Side-chain replacements in an antibody against a DUF1425 protein

The target is a DUF1425 domain-containing protein from Opitutae, possibly just one domain of it: MKPNLWLILLASAALAGCATPFRAPEDVSHIKLDTADSRLVRVEKVWLEGKQGHLAVRGYVLKRLNNDDTSGTHLDVTLFDADGRVLRSTVEHFEPRRIPPRFRRPHSASYRVMLDPLPVGTVRIEVRAHEGHHF

The starting antibody Fv, with heavy (HC) and light (LC) chains each numbered sequentially, is: VH: QVQLVQSGAEVKKPGASVKVSCKASGYTDTDRGIHWVRQAPGQGLEWMGYIVPGNGYTKYNEKFKGKATMTSDTSASTAYMELSSLRSDDTAVYYCARASPSRGGYFAYWGQGTTVTVSS VL: DIVMTQSPSTLSASVGDRVTITCKASQSISNDLAWYQQKPGKAPKLLISDASSLQSGVPSRFSGSGSGTEFTLTISSLQPDDFATYFCQQYYGIDKTFGQGTKLEIK

Backbone model:
């Protein structure tokens, strides 16, 4: 059990006052969420968010080194089945693309990636930060 | 090396249940499925489903829903399959199987098989 | 489910023969097909993955070909050790399915 996922759900308590269509649906509670940092960016938080059959993976990213330019960094979002096979892979972006130095506010970027339709058999989602071009 | 070692042969009466074990060594990835495959005497191979040990997620072949229950104990590196309400046509060899760490979908590693015989 | 149909069900051949076993899928499975050999009382042994990739330690007389819906396993010069039952298996879907098997018998 990941304590960050529990803390994220509790941090959504402000949304609980709104009778939360945004909490993760029960039928996806088995999906493991993994992150991988790049040299320039840390993928800090990740969670699933659902609303009436619309599922998204969301989270935040932080700059790792204060003076690096993050505008060329993107996120590879990959869905895996139980055999480790790739069911879907997409290139995604966080906003702002140029993350400010960490002593400025606000100093994180966020991402929201729609997963619809979710491939049958998805058991793991990885959000991997990556510098470089995809050909 | 990767090994899957299964529990020994079982003889059961109709209506009983049986729990077959599969101990894995040399392959510690709990995010990958341990699959179960059935082979009735003189018959082909039937995929029964898998369990992902790390989170307990199971996927069953529809044919075996209600018959088979798959569980795991990650601290013991062991997967289990329980067959309930045994009938004579549950007589078969039951294999556990696993994909290689680098490629998935096909089964590079197989247990030795567990013969379950259901007879009155 | 993706249905895998093997032919022939039984094949009689002599040592030295070239033999071919066919596997048809009910829909395209790209190259997500494996071949197994099974001898009586033993677990299946993986021979070929990805339709044509020979597994380490498998003799080079075994080869696989095909993509989409039709696949073949070929043994170029049959040896005594090759008399066994052969299964194809698709892994395009989550639900794995096997062909019904081909028993290769000595003539």
């Amino acid at each position: 059990m990941k304590p960050n996922l529990w803390l994220i759900l509790l941090a959504s308590a402000a949304l609980a006052g709104c009778a939360t269509p945004f909490r993760a649906p029960e039928d996806v509670s088995h999906i493991k969420l993994d992150t991988a940092d790049s040299r320039l960016v840390r993928v800090e938080k990740v969670w699933l968010e659902g609303k009436q059959g619309h599922l998204a993976v969301r989270g935040y990213v932080l700059k790792r080194l204060n003076n690096d330019d993050t505008s060329g960094t993107h996120l590879d979002v990959t869905l895996f089945d139980a055999d480790g096979r790739v069911l879907r892979s997409t290139v995604e972006h966080f906003e702002p693309r140029r993350i400010p130095p960490r002593f400025r506010r606000p100093h994180s970027a966020s991402y929201r990636v729609m997963l619809d339709p979710l491939p049958v058999g998805t058991v793991r989602i990885e959000v991997r930060a990556h510098e470089g071009h995809h050909f | 090396q990767v090994q899957l070692v299964q529990s020994g042969a079982e003889v059961k009466k109709p209506g009983a249940s049986v729990k077959v074990s599969c101990k894995a060594s040399g392959y510690t990835d709990t995010d990958r499925g341990i699959h179960w495959v059935r082979q009735a005497p003189g018959q082909g191979l039937e995929w029964m489903g898998y369990i992902v040990p790390g989170n307990g997620y199971t996927k069953y072949n529809e044919k075996f829903k209600g018959k088979a229950t798959m569980t795991s104990d990650t601290s013991a590196s062991t997967a289990y399959m329980e067959l309930s309400s045994l009938r004579s046509d549950d007589t078969a060899v039951y294999y556990c199987a696993r994909a290689s760490p680098s490629r998935g979908g096909y089964f590079a590693y197989w247990g030795q098989g567990t013969t379950v015989t259901v007879s009155s | 489910d993706i249905v895998m149909t093997q032919s022939p069900s039984t094949l009689s051949a002599s040592v030295g023969d070239r033999v071919t076993i066919t596997c048809k899928a009910s829909q395209s499975i790209s190259n997500d097909l494996a071949w197994y050999q099974q001898k009586p009382g033993k677990a299946p042994k993986l021979l070929i993955s990805d339709a044509s990739s020979l597994q380490s330690g498998v003799p080079s007389r075994f080869s696989g070909s095909g993509s989409g819906t039709e696949f073949t396993l070929t043994i170029s010069s049959l040896q005594p050790d090759d008399f066994a039952t052969y299964f194809c298996q698709q892994y395009y879907g989550i639900d794995k399915t096997f062909g019904q098997g081909t028993k290769l018998e000595i003539k």

Every structure and binding effect described here is computed, and none has been measured.

Round 1. What follows from HC D31M + HC R32K + HC Y57T + LC Y92N? HC D31 forms a salt bridge with target K32 and lies near target D34. HC R32 rests on target D83 and G84, HC Y57 covers target H30 and V123, and LC Y92 grazes target R85.

Prediction: Predicted affinity is lower, and the starting design remains the current lead. The variant cannot be placed reliably on the target. Losing a charge pair and an aromatic surface may both hurt, but the four replacements cannot be judged separately.

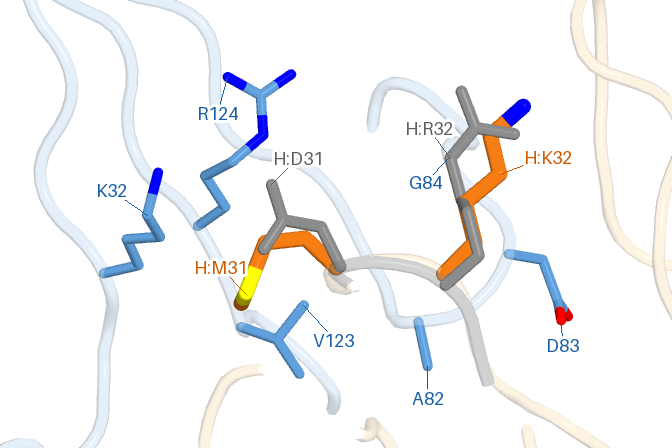
HC D31M and HC R32K near target K32, D83, G84 and R124, with old side chains gray, new ones orange and target residues blue. The close-ups each come from a single predicted structure, whose polar contacts are dashed; the discussion ignores those that don't recur across predictions.

Round 2. What does HC G105K do? This CDR-H3 glycine lightly touches target D83 and R85.

Prediction: The replacement is predicted to weaken binding, and the new contacts are uncertain. Lysine could in principle pair with target D83, but it may lack room or be repelled by target R85.

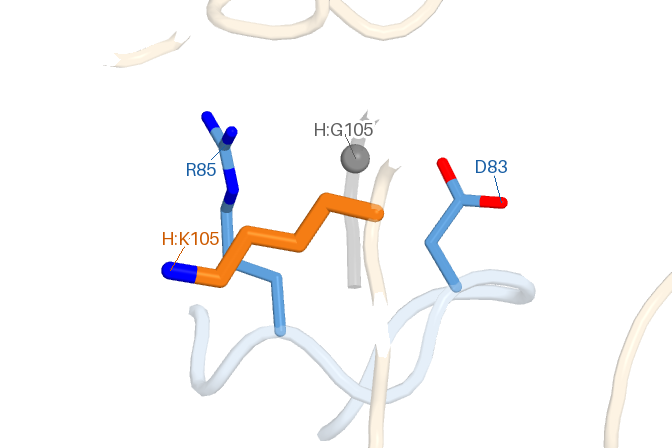
HC G105K with target D83 and R85.

Round 3. How does HC Y50W + HC G104H fare? HC Y50, in CDR-H2, lies against target A82, while HC G104, in CDR-H3, skims target D83 and R85.

Prediction: Predicted affinity is much lower, with no dependable bound arrangement. Both replacements add bulk beside the same target loop, so crowding by either is plausible.

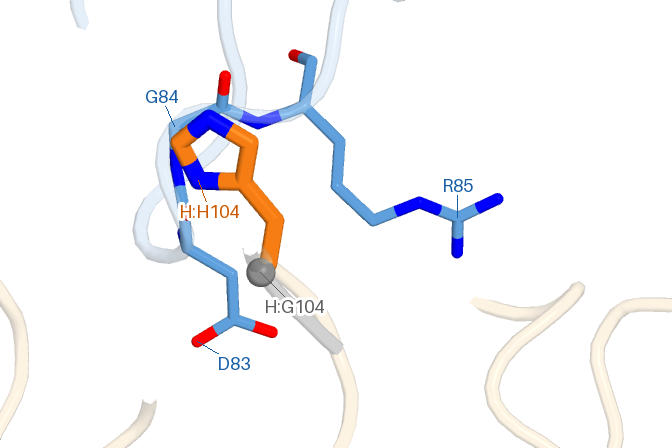
HC G104H, overlaid on the current lead's pose, with target D83, G84 and R85.

Round 4. What happens with HC Y57A + LC Y92F? The CDR-H2 tyrosine sits on target H30 and V123, and the CDR-L3 tyrosine only brushes target R85.

Prediction: This pair is predicted to weaken binding greatly. No trustworthy structure emerges. Removing the ring at HC 57 seems a likelier cause than removing a hydroxyl at LC 92, though neither is tested alone.

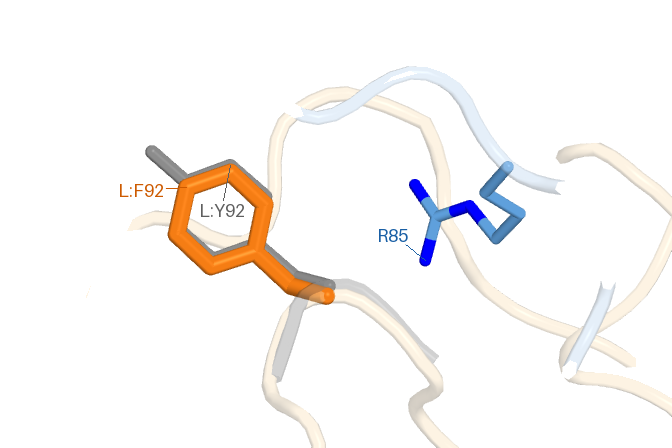
LC Y92F, overlaid on the current lead's pose, with target R85.

Round 5. What is the effect of HC R32P + HC G104P? The CDR-H1 arginine leans on target D83 and G84, and the glycine just reaches target D83 and R85.

Prediction: Computed affinity is far lower, and the antibody's position is unresolved. Proline restricts the backbone and lacks an amide hydrogen, so it could distort either antibody loop. The arginine side chain is also gone.

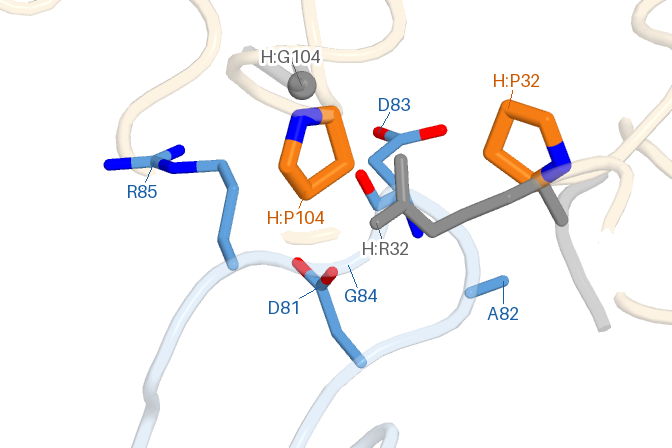
HC R32P and HC G104P, overlaid on the current lead's pose, with target D81 through R85.

Round 6. What comes of HC H35Y + HC G105R? HC H35, in CDR-H1, hydrogen-bonds to target D83, and HC G105 makes marginal contact with target D83 and R85.

Prediction: Binding is predicted to weaken, with no reliable picture of the contacts. As in round 2, a long positive side chain may fit poorly at HC 105, although the tyrosine could contribute too.

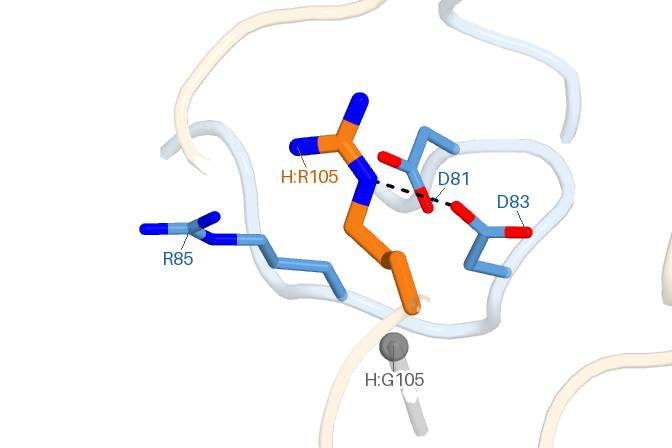
HC G105R with target D81, D83 and R85.

Round 7. What does HC R32S do on its own? The arginine lies along target D83 and G84.

Prediction: Predicted affinity is much lower. The variant's contacts are unclear, but this time a single replacement is responsible. Serine is probably too short to cover the loop as arginine does, and it offers no positive charge near target D83.

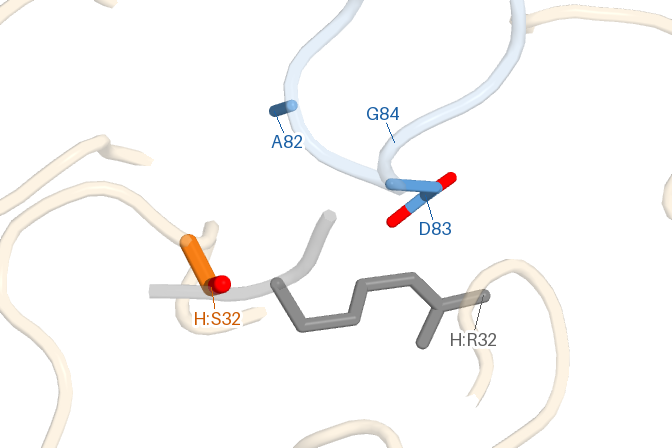
HC R32S with target A82, D83 and G84.

Round 8. How does LC K96R fare? This CDR-L3 lysine forms a salt bridge with target D83 while sitting near the like charge of target R85.

Prediction: The replacement is predicted to strengthen binding and joins the current lead. Arginine keeps both the salt bridge and the positive neighbor, so the contacts alone do not explain the gain. Its broad guanidinium group may meet the carboxylate with better geometry.

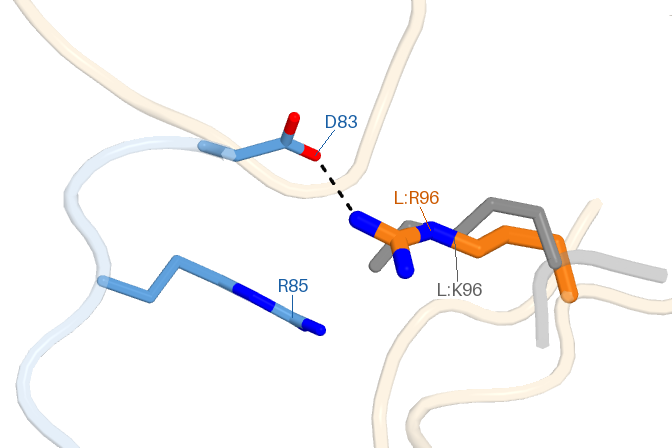
LC K96R with target D83 and R85.

Round 9. What happens with HC H35Y alone? The histidine makes a hydrogen bond to target D83.

Prediction: Predicted affinity is lower, so histidine stays. Tyrosine also hydrogen-bonds to target D83 and adds packing against it, leaving no obvious cause among the contacts. The longer side chain may strain the fit around that aspartate.

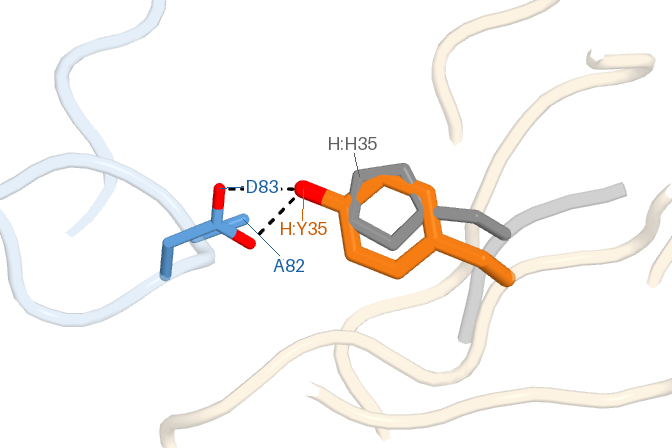
HC H35Y with target A82 and D83.

Round 10. What follows from HC G33A + HC G54S + LC D32R + LC Y91G? HC G33, in CDR-H1, shares a backbone-to-backbone hydrogen bond with target A82, and the backbone of LC Y91, in CDR-L3, bonds to target R85. HC G54 in CDR-H2 and LC D32 in CDR-L1 have no lasting contact in the current lead, although LC D32 pairs with target R85 in the starting design.

Prediction: Predicted affinity is higher, and all four replacements carry forward. HC A33 keeps the backbone bond and now nestles against target A82, while HC S54 meets target K32. HC D31 gains a salt bridge with target R124 but stops packing against target K32. LC G91 has no stable contact, and LC R32 brings a like charge near target R85. The heavy-chain gains may outweigh light-chain costs, but no single replacement can be credited.

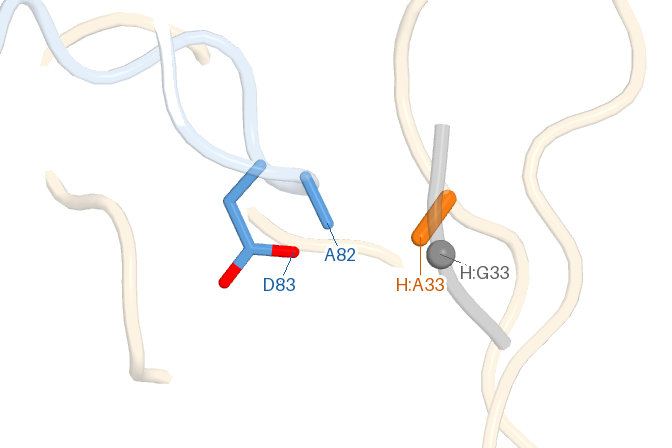
HC G33A with target A82 and D83.

Round 11. What is the effect of LC S30N + LC I94T? LC S30, in CDR-L1, has no consistent partner on the target, and LC I94, in CDR-L3, rests on target V120 and G121.

Prediction: Together they are predicted to strengthen binding, and both enter the current lead. LC T94 keeps only the contact with target V120, LC N30 remains unengaged, and LC R32 now lies against target R85. A smaller, more polar residue at LC 94 might let the light chain settle differently, but the contacts give no clear explanation.

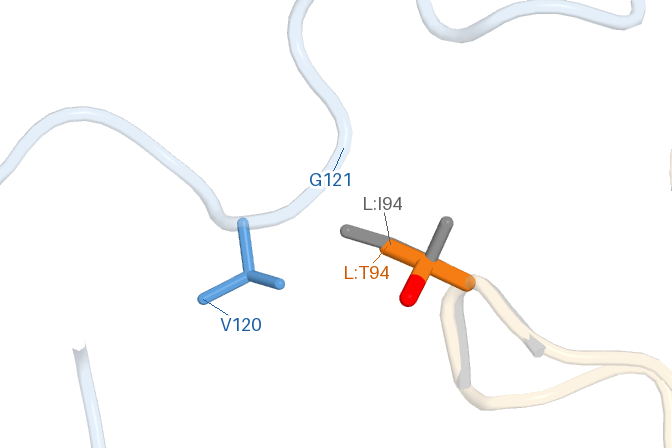
LC I94T, with the previous binder overlaid on the new pose, beside target V120 and G121.

Round 12. What does HC N55V do? This CDR-H2 asparagine hydrogen-bonds to the backbone of target H30.

Prediction: Predicted affinity is essentially unchanged, and the current lead keeps asparagine. Valine gives up the hydrogen bond and sits against target K32, while HC S54 loses its own contact there. The gain and losses appear to cancel.

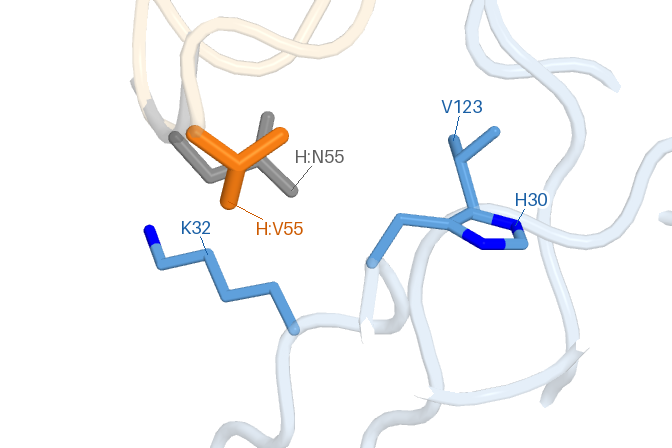
HC N55V with target H30, K32 and V123.

Round 13. What comes of HC A33N + LC G91E? HC A33 touches target A82 and bonds to its backbone, while LC G91 grazes target R85.

Prediction: Binding is predicted to weaken sharply, and no convincing complex results. Asparagine may be too large for the space beside target A82. Glutamate could in principle attract target R85, but it might also crowd the site.

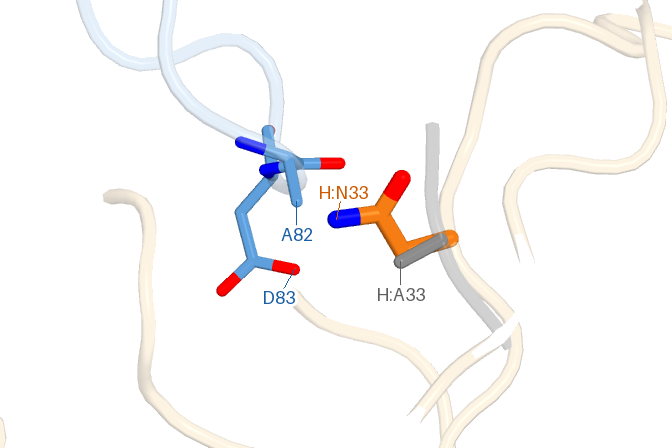
HC A33N, overlaid on the current lead's pose, with target A82 and D83.

Round 14. How does LC R32E + LC G93S fare? LC R32 lies against target R85, positive charge beside positive charge, and LC G93, in CDR-L3, has no lasting contact.

Prediction: Predicted affinity is lower, and the pair is not kept. LC E32 forms a salt bridge with target R85, but HC R103 now lies near that same positive residue. Packing is lost between HC V52 and target A82, HC S54 and target K32, and LC T94 and target V120. The new charge pair apparently cannot offset these wider changes.

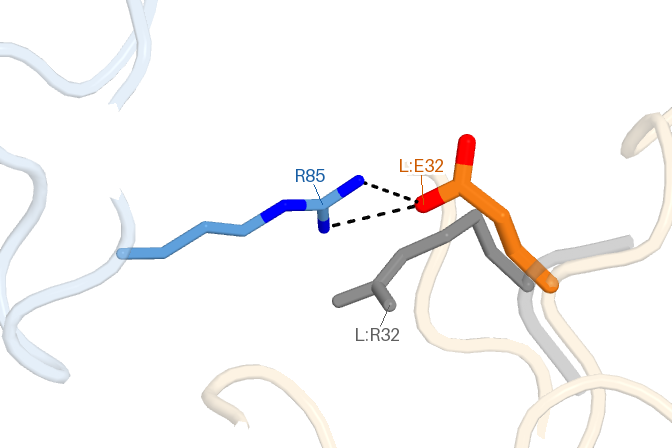
LC R32E with target R85.

Round 15. What happens with HC R103S + LC R32E? In the current lead, HC R103 of CDR-H3 has no stable target contact, and LC R32 still rests against target R85.

Prediction: This combination is predicted to strengthen binding and becomes the current lead. LC E32 again pairs with target R85, and the backbones of LC G91 and LC G93 now hydrogen-bond to that arginine. LC R96 adds a salt bridge with target D81, while HC G105 loses a backbone bond to target D83. Since round 14 shares the glutamate, the difference lies in removing HC R103, keeping LC G93, or both. Less positive charge nearby and a flexible glycine could each help target R85 settle in.

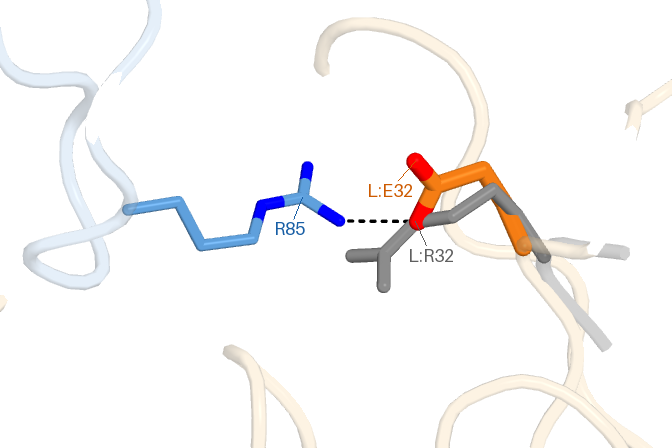
LC R32E beside target R85.

Round 16. What is the effect of HC A33V + HC G104W? The alanine holds target A82 through packing and a backbone bond, and the glycine brushes target R85.

Prediction: Computed affinity is far lower, so neither replacement is kept. The bound geometry is uncertain. Branched valine may disturb the close backbone pairing, and tryptophan may not fit where glycine does.

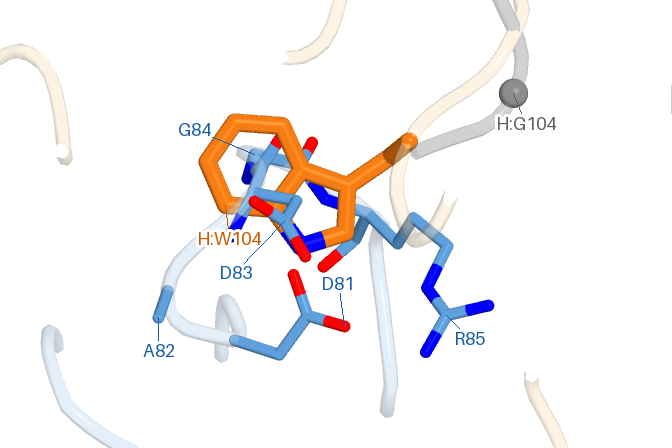
HC G104W, overlaid on the current lead's pose, with target D81 through R85.

Round 17. What follows from HC A33L + HC G104Q? As before, HC A33 sits against target A82 and bonds to its backbone, and HC G104 lightly touches target R85.

Prediction: These replacements are predicted to weaken binding greatly, and the current lead stands. Again the antibody cannot be placed with confidence. Crowding would fit every variant that goes beyond alanine at HC 33 or glycine at HC 104, though neither position is ever changed alone.

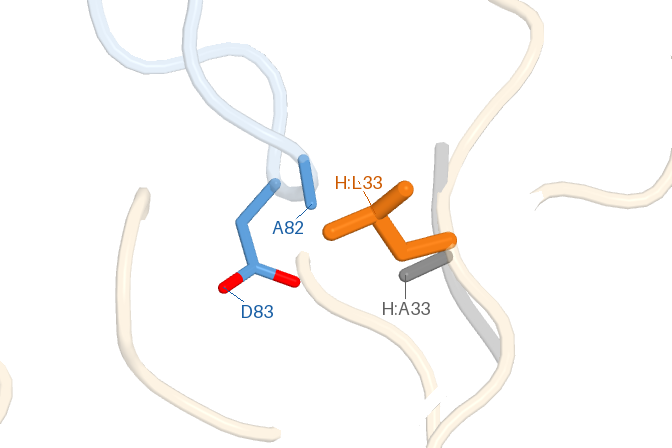
HC A33L, overlaid on the current lead's pose, with target A82 and D83.

The best design is the one from round 15, carrying HC G33A + HC G54S + HC R103S + LC S30N + LC D32E + LC Y91G + LC I94T + LC K96R relative to the start. Its predicted affinity is much higher than the starting design's, and its interface is modelled with moderate confidence.

Its sequence is: VH: QVQLVQSGAEVKKPGASVKVSCKASGYTDTDRAIHWVRQAPGQGLEWMGYIVPSNGYTKYNEKFKGKATMTSDTSASTAYMELSSLRSDDTAVYYCARASPSSGGYFAYWGQGTTVTVSS VL: DIVMTQSPSTLSASVGDRVTITCKASQSINNELAWYQQKPGKAPKLLISDASSLQSGVPSRFSGSGSGTEFTLTISSLQPDDFATYFCQQGYGTDRTFGQGTKLEIK

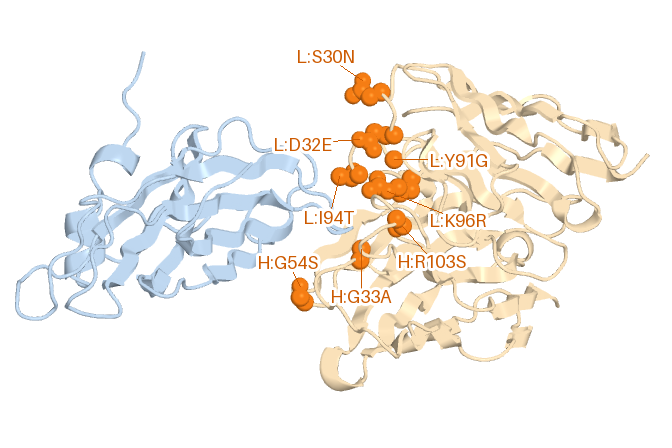
The whole final complex, with the target pale blue, the binder pale orange and side chains that differ from the start as orange spheres.

The predictions favor a binder that fits closely around the target loop from D81 to R85 and complements its charges. Target D83 is held by HC R32, HC H35 and LC R96, and the last also reaches target D81. These choices have the most direct support: single replacements favor arginine over serine at HC 32, histidine over tyrosine at HC 35, and arginine over lysine at LC 96. Target A82 appears to suit a small alanine at HC 33, flanked by HC Y50 and HC V52. Target R85 is best served by glutamate at LC 32 in combination with glycine backbones at LC 91 and LC 93 and a neutral serine at HC 103.

Beyond that loop, the favored design has an acidic HC D31 pairing with target K32 and R124, a small HC S54 against target K32, an aromatic HC Y57 over target H30 and V123, and a compact LC T94 on target V120. HC 55 accepts either asparagine or valine.

The predictions argue against a long positive side chain at HC 105. With less certainty, because the replacements come in groups, they also discourage replacing HC G104, going larger than alanine at HC 33, stripping the ring from HC 57, and leaving surplus positive charge near target R85.